Mutations in a minibinder designed against N-acetylmuramoyl-L-alanine amidase

The target was N-acetylmuramoyl-L-alanine amidase.

Target sequence: MREATNYIVVHCSASPASAAHVDAKEIDRWHRKRGWLKIGYHFVITRDAVLQKGRDLDAPGAHVQGHNHEAIGICLVGGTKDDWKTPEDNFTHRQLALLHVILKELRSFYPKANIVGHWELDPKKACPVFDIRKYLADRPELAPVS

Starting binder sequence: MDISLEEFYEKVKDPKYKKILKKLLEAYKKKKDTNDIIKVLDEDGKTLEFKVKNGKLIPSTYEGIVYLIMLKKFLKQ

Computed backbone of the complex, before any changes:
């Protein structure tokens, strides 16, 4: 069981804009091949801005080493060029709008949680690739309650 | 929460959402001063689960979050 929610962590799937097949089921398959029991994220936002279930909200994730017991993970599908390696901010306006809806709802239940990009907890990562700090600055209603 | 469960129940017109919300409200009234768990089945048999903590409902399932998002979306109309 996830004992606390100190973080809401935003991720990308590190896949190209053109990879239309990438969704929660595909990511689940990738994570199972790595030896996980199932997909490590709680929420997935597809290229077509469809919200999909990952792990149950109360379950610990497998998306940020050292913080999985205290973090909700949200993954936006995208984040690379067609080489599946080079970071590219390729998220659609619809994906970012759905992210806002999800974050607003989660904020209402976790008023003090820090919304961060994966790189803010693991500096070796470019994830989620888009400028999460500017995204949050433009949406002050998502700020934590002191 | 911006709106109380009672206010949601009064304003929601969709009978599917209203039926589920009635069950949730009835359970909340009985358990709000406890640390109990409330489980309600949706129309498709999926469990909406909420923890009660300090008089507040905290969703513990994806389905619970989505239900609340959709509920609030209906009220904006």
């Amino acid at each position: 069981m996830r004992e606390a929610t100190n973080y809401i962590v935003v991720h990308c799937s590190a896949s190209p804009a053109s990879a239309a097949h990438v969704d929660a089921k595909e990511i689940d398959r990738w994570h199972r091949k790595r030896g996980w029991l199932k997909i490590g994220y709680h929420f997935v936002i597809t290229r077509d801005a469809v919200l999909q279930k990952g792990r149950d909200l109360d379950a610990p994730g497998a998306h940020v080493q050292g913080h999985n017991h205290e973090a909700i993970g949200i993954c936006l599908v995208g984040g690379t060029k067609d080489d599946w390696k080079t970071p590219e901010d390729n998220f659609t306006h619809r994906q970012l709008a759905l992210l806002h809806v999800i974050l607003k709802e989660l904020r209402s239940f976790y008023p003090k949680a820090n919304i961060v990009g994966h790189w803010e907890l693991d500096p070796k990562k470019a994830c989620p690739v888009f400028d999460i700090r500017k995204y949050l600055a433009d949406r002050p209603e998502l700020a934590p309650v002191s | 929460m911006d709106i109380s469960l009672e206010e949601f129940y009064e304003k929601v017109k969709d009978p599917k959402y209203k039926k589920i919300l009635k069950k949730l409200l009835e359970a909340y009234k009985k358990k709000k001063d406890t640390n109990d768990i409330i489980k309600v089945l949706d129309e498709d048999g999926k469990t909406l689960e909420f923890k009660v903590k300090n008089g507040k409902l905290i969703p513990s399932t994806y389905e619970g979050i989505v239900y609340l998002i959709m509920l609030k979306k209906f009220l904006k109309q």

All structures and binding outcomes described here were predicted by computation, and none was measured.

The first variant carried P59F, in a binder loop where the proline rested against target F109. The mutation was predicted to be strongly deleterious. No reliable binding pose emerged, so the phenylalanine could not be assigned any contacts. Its ring may have been too large for the space between the loop and the target.

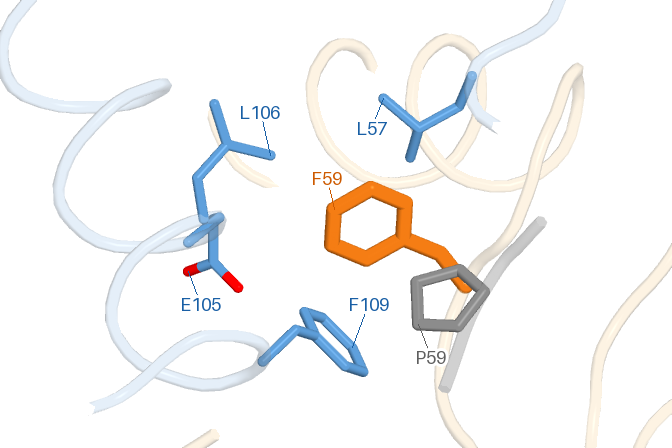
P59F near target L57, E105, L106 and F109, with the old side chain in gray, the new one in orange and target residues in blue. Each close-up shows one of several predicted models, with close polar atoms joined by dashes; the text follows the consensus of the predictions, so the two can differ.

T61F changed a threonine in the same loop that only grazed target L57. This too was predicted to be strongly deleterious, and the binder could not be placed with confidence. The threonine had little contact to lose, so crowding by the ring or a change in loop shape seemed the likelier cause.

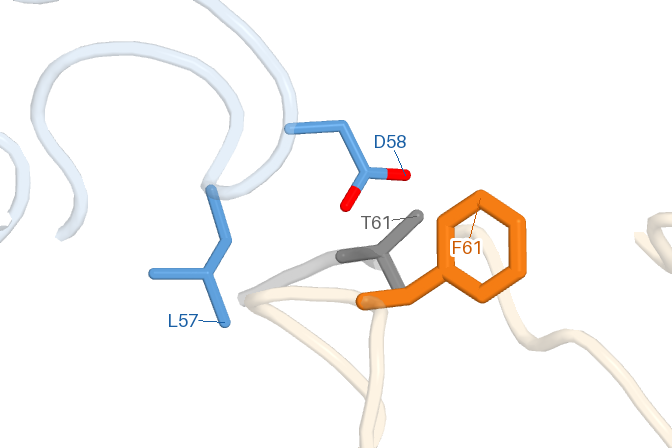
T61F beside target L57 and D58.

P59I+S60T replaced both the proline lying on target F109 and its neighbor, a serine that lightly brushed target L57 and D58. Relative to the starting design, the pair was predicted to be highly deleterious, with no dependable model of the complex. Both new side chains branch close to the backbone and may have strained the loop, but their effects could not be separated.

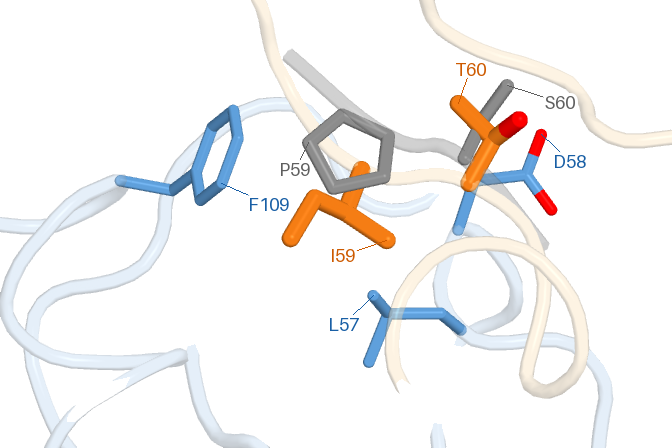
P59I+S60T with target L57, D58 and F109.

In the binder's third helix, V66Y enlarged a valine that scarcely reached target L51. The change was predicted to be deleterious, though less so than the loop mutations. Tyrosine made the same marginal contact with L51, so the extra bulk added no packing. The contacts did not explain why it fared worse than valine.

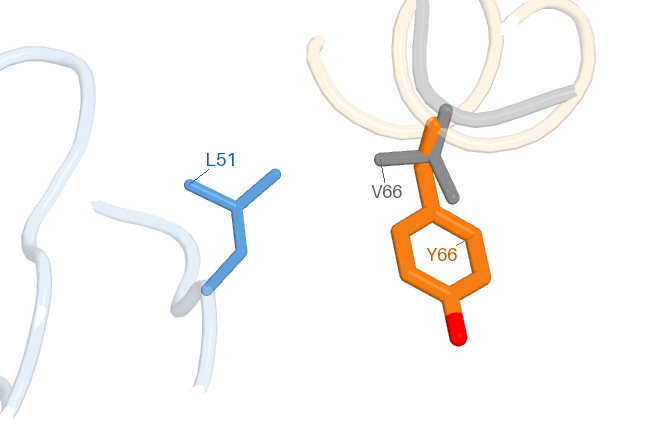
V66Y next to target L51.

E63Q+I69Y altered two residues of that helix: E63 formed a salt bridge with target K53, and I69 packed against target V101 and E105. The prediction was strongly deleterious, and no trustworthy pose was found. Glutamine removed the charge needed for the salt bridge, while tyrosine may have fitted poorly against the target helix. This variant alone could not show which mattered.

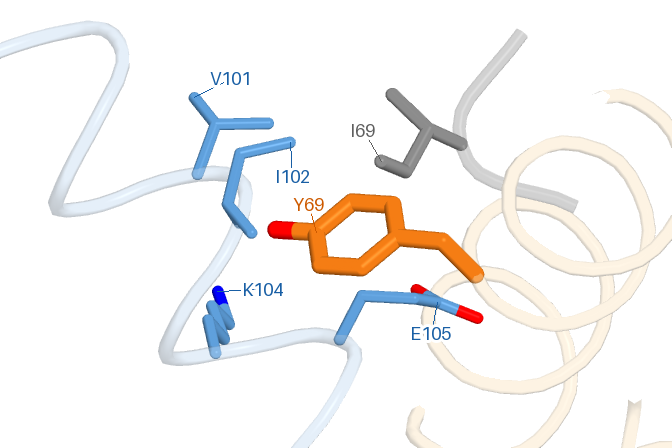
I69Y overlaid on the earlier design's pose, with target V101, I102, K104 and E105.

I69E put an acid in place of the isoleucine that lay against target V101 and E105. It was predicted to be severely deleterious and left the binding pose unresolved. A carboxylate would be a poor partner for valine and could be repelled by E105. Both substitutions at position 69 were consistent with a preference for a compact, nonpolar side chain.

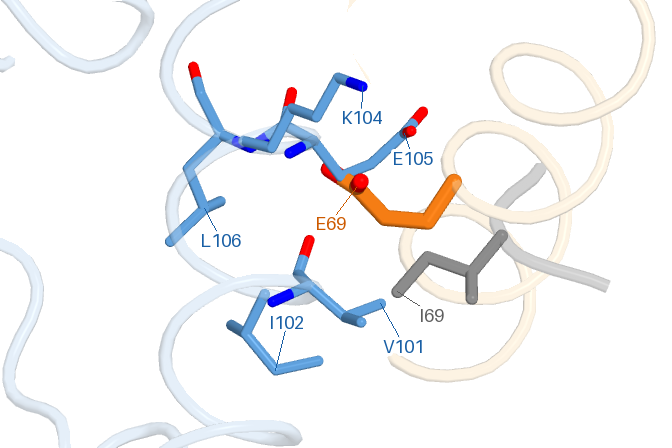
I69E overlaid on the earlier design's pose, among target V101, I102, K104, E105 and L106.

P59W exchanged the loop proline, in contact with target F109, for the largest side chain. A strongly deleterious effect was predicted, again without a reliable pose. As with phenylalanine and isoleucine at this position, excess bulk was a plausible cause. The starting sequence remained the best design so far.

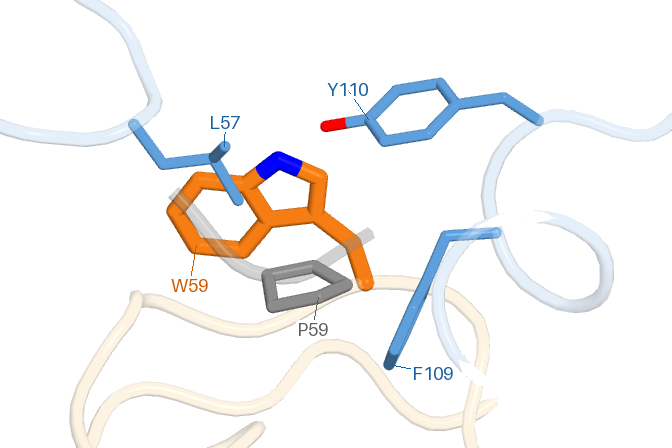
P59W with target L57, F109 and Y110.

L68F replaced a leucine of the third helix that leaned on target F109. The mutation was predicted to be strongly beneficial. Phenylalanine kept the F109 contact and also reached target E105. Elsewhere, binder M1 gained a backbone hydrogen bond to the backbone of target S108, and binder P59 gained packing against target Y110. The broader ring probably covered more of the target helix and helped nearby loops settle. This variant became the best design so far and the basis for further mutation.

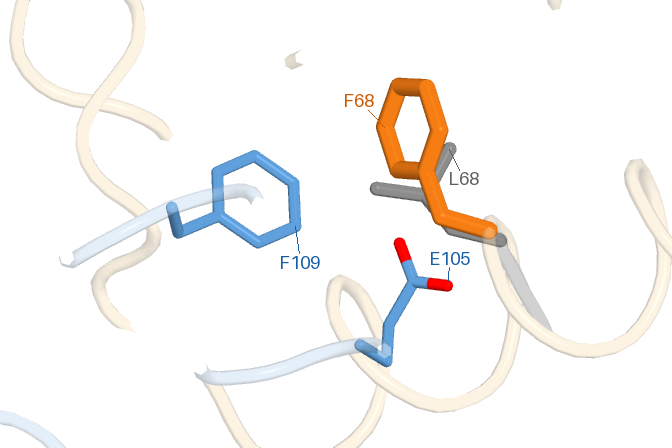
L68F against target E105 and F109.

M1L+Y62Q changed two contacting residues of the L68F design. Binder M1 was hydrogen-bonded to target S108 and touched F109. Y62, in the third helix, packed against target F43, L51, Q52 and K53 and made a hydrogen bond to the L51 backbone. The combination was predicted to be strongly deleterious. The binder adopted a different pose, in which L1 had no lasting contact and Q62 hydrogen-bonded to target R2 and Y110 while lying against L57 and D58. Loss of the tyrosine's ring and hydroxyl may have released an anchor, although M1L could also have contributed.

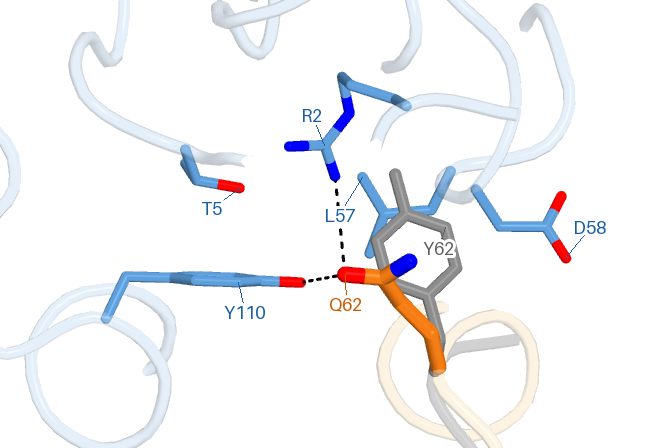
Y62Q with the old binder overlaid on the new pose, near target R2, T5, L57, D58 and Y110.

K39R+F68L changed a lysine in the binder's first strand, which had no persistent target contact, and reverted the phenylalanine that touched target E105 and F109. Against the best design so far, this was predicted to be highly deleterious. R39 also stayed out of steady contact, and L68 touched only F109. Binder E63 gained packing with target K53, but binder M1 lost its bond to target S108, and P59 lost target L57 and Y110. These losses largely mirrored the gains from L68F, suggesting the reversion as the cause without excluding K39R.

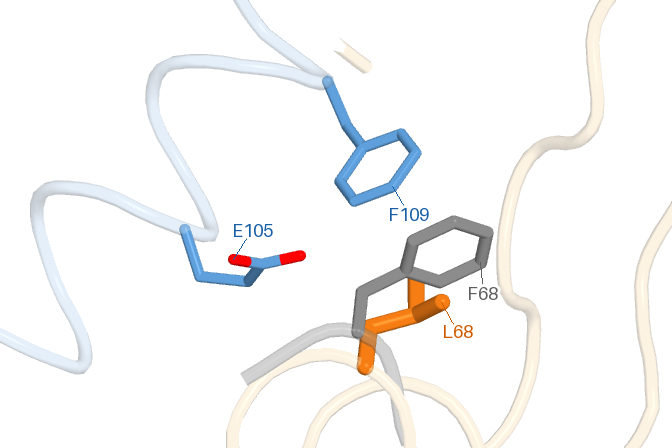
F68L with target E105 and F109.

P59W was then tried in the L68F design, where the proline nestled among target L57, F109 and Y110. Here also it was predicted to be strongly deleterious, and no convincing complex was modelled. An indole ring was presumably too large for this site whether position 68 held leucine or phenylalanine.

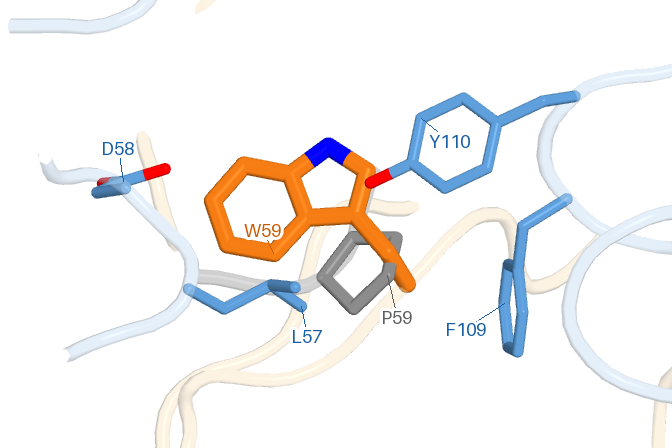
P59W overlaid on the earlier design's pose, with target L57, D58, F109 and Y110.

S60W replaced the adjacent serine, which in the L68F design was hydrogen-bonded to target D58, including from backbone to backbone. The outcome was predicted to be deleterious. Tryptophan preserved that bonding and added packing against target M1 and D58, and binder E49 no longer lay near the like charge of D58. However, binder I65 and F68 both lost contact with target E105. Accommodating the ring may have eased the third helix away from the target, at a cost greater than the local gain.

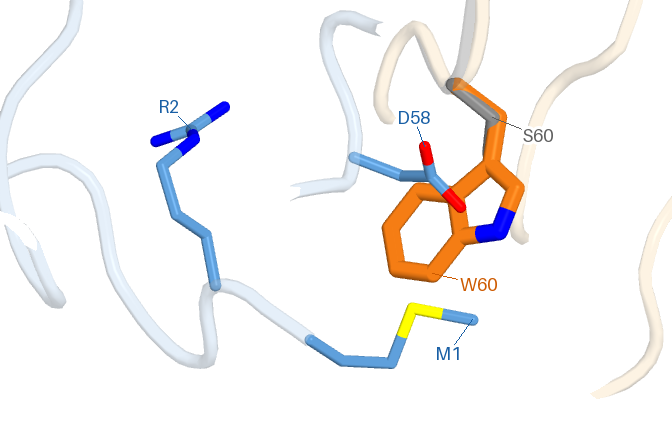
S60W near target M1, R2 and D58.

M1S+S60K altered the binder methionine that engaged target S108 and F109, together with the serine bonded to target D58. The pair was predicted to be neutral. K60 kept the backbone hydrogen bond and added packing and a salt bridge with D58, and binder E49 was no longer close to that acid. Meanwhile, S1 made no stable contact, and binder I65 and F68 lost target E105. Gains and losses may have cancelled, and neither mutation was kept.

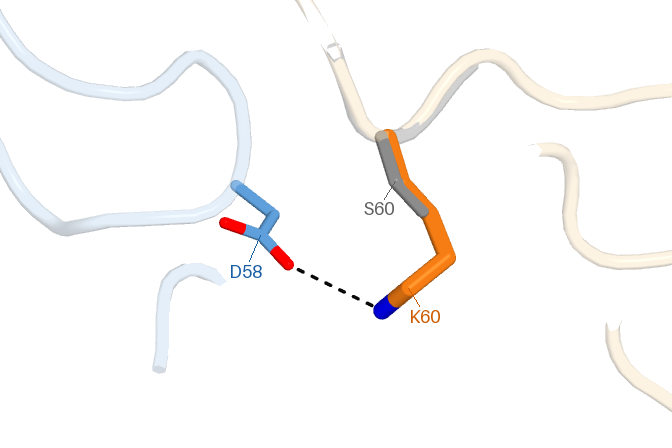
S60K beside target D58.

P59S+F68L replaced the proline packed among target L57, F109 and Y110 and the phenylalanine lying on target E105 and F109. Together they were predicted to be beneficial. S59 only skimmed L57 and F109, L68 retained F109, and the pose shifted. Binder M1 lost target S108 and F109, and binder E49 left the vicinity of target D58. In exchange, binder D2 gained packing and a hydrogen bond with target Q52, and the backbone of binder I3 bonded to that of target L51.

This variant became the best design so far. Because F68L restored the original leucine, it differed from the starting design by P59S alone. A small, flexible serine may have let the loop relax and the binder's N-terminus reach a target strand, which the bulkier replacements at position 59 apparently could not do.

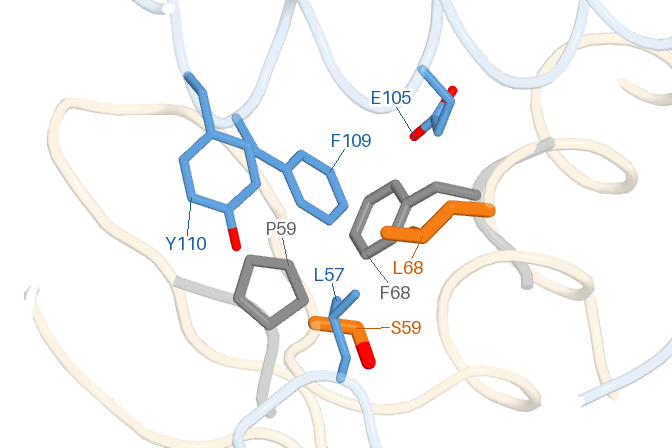
P59S+F68L with target L57, E105, F109 and Y110.

L5N+E63Q was made in the P59S design. There L5, in the binder's first helix, packed against target R94, A97 and L98 and shared a backbone hydrogen bond with A49, while E63 paired with target K53. The predicted effect was neutral. N5 kept only the L98 contact, Q63 had no regular partner, and binder F8 lost its contact with target L98. The contacts did not explain why so much could be lost at so little cost. The mutations were not carried forward.

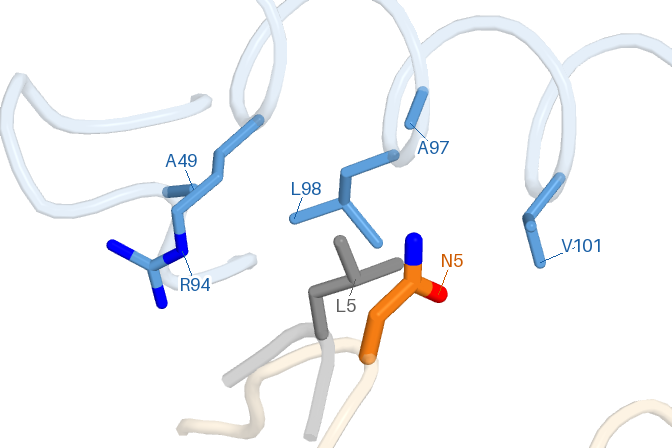
L5N among target A49, R94, A97, L98 and V101.

E63Q alone removed the charge from the binder's partner for target K53. It was likewise predicted to be neutral and was not retained. Glutamine made no sustained contact, so the salt bridge appeared dispensable, as ion pairs exposed to water often are. This pointed toward I69Y as the harmful part of E63Q+I69Y, although that pair had been tested before the pose shifted.

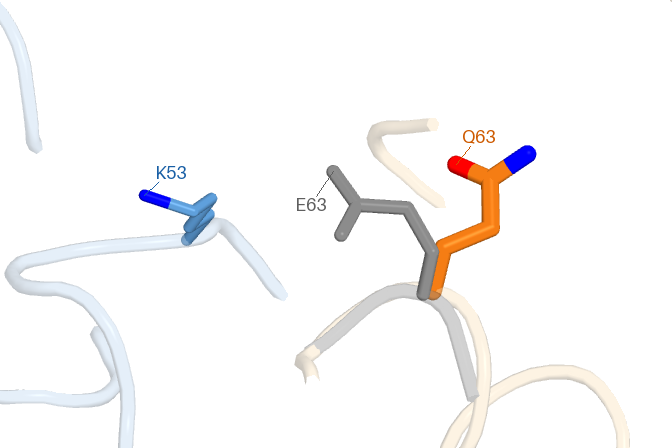
E63Q next to target K53.

D2T+S4K changed the binder's N-terminal loop, where D2 lay against target V50 and Q52 and hydrogen-bonded to Q52, and S4 made glancing contact with target A49 and V50. The variant was predicted to be strongly deleterious and gave no reliable pose. Either mutation might have disturbed the pairing of this segment with the target strand, through loss of the aspartate's interactions or through the length and charge of lysine.

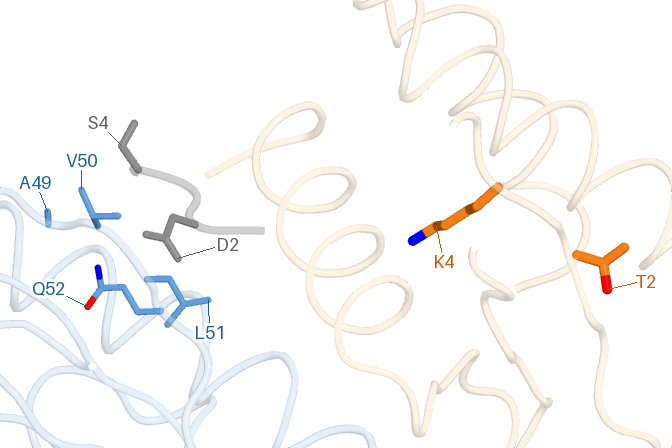
D2T+S4K overlaid on the earlier design's pose, along target A49, V50, L51 and Q52.

L5I+I58V made two conservative changes, at the leucine that contacted target A49, R94, A97 and L98 and at an isoleucine of the binder's third strand that rested on target F109. The result was predicted to be strongly deleterious, with no credible placement of the binder. Since asparagine had been tolerated at position 5, lost leucine contacts were an unlikely explanation. Isoleucine's branching may have disturbed the first helix, or the shorter valine may have weakened packing around F109, but neither mutation was tested alone.

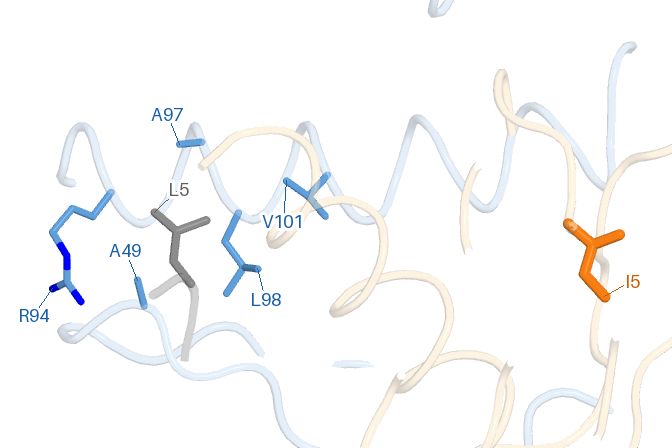
L5I overlaid on the earlier design's pose, with target A49, R94, A97, L98 and V101.

The best design overall came from P59S+F68L. Its only net change, P59S, was predicted to be strongly beneficial relative to the starting design, and its interface was modelled with confidence.

Final binder sequence: MDISLEEFYEKVKDPKYKKILKKLLEAYKKKKDTNDIIKVLDEDGKTLEFKVKNGKLISSTYEGIVYLIMLKKFLKQ

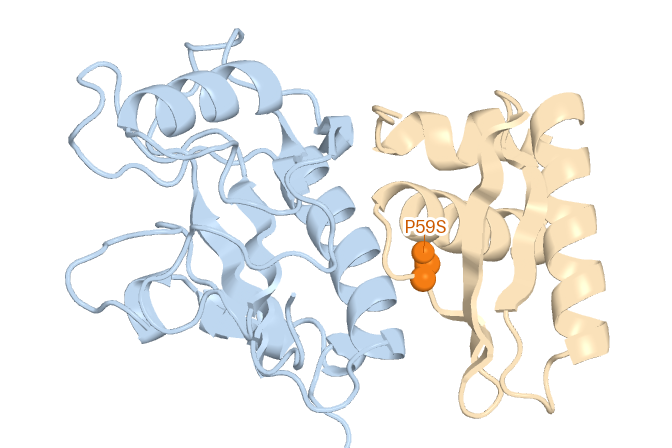
The final complex, with the target in pale blue, the binder in pale orange and the side chain changed by P59S as orange spheres.

Taken together, the predictions favored a binder that engaged both the target strand from A49 to K53 and the helix bearing V101, E105 and F109. On the strand, they favored a tyrosine at binder position 62, offering ring packing and a hydrogen bond to the L51 backbone, and an N-terminal segment with D2 at target Q52 and I3 paired with L51. On the helix, they favored nonpolar side chains at binder positions 58, 65 and 68 around F109 and isoleucine at 69 against V101. Binder K72 paired with target E105, though it was never varied. Phenylalanine at 68 helped when position 59 was proline and was not tried alongside serine.

In the binder loop, the predictions favored a small serine at 59 and disfavored large aromatic residues at 59, 60 and 61. They also argued against tyrosine at 66 and against an acid, and probably a tyrosine, at 69. Changes to D2, S4, I58 and Y62, and isoleucine at 5, fared poorly but were tested only in pairs. The E63 salt bridge and much of the L5 packing, by contrast, could be given up with little predicted effect on binding.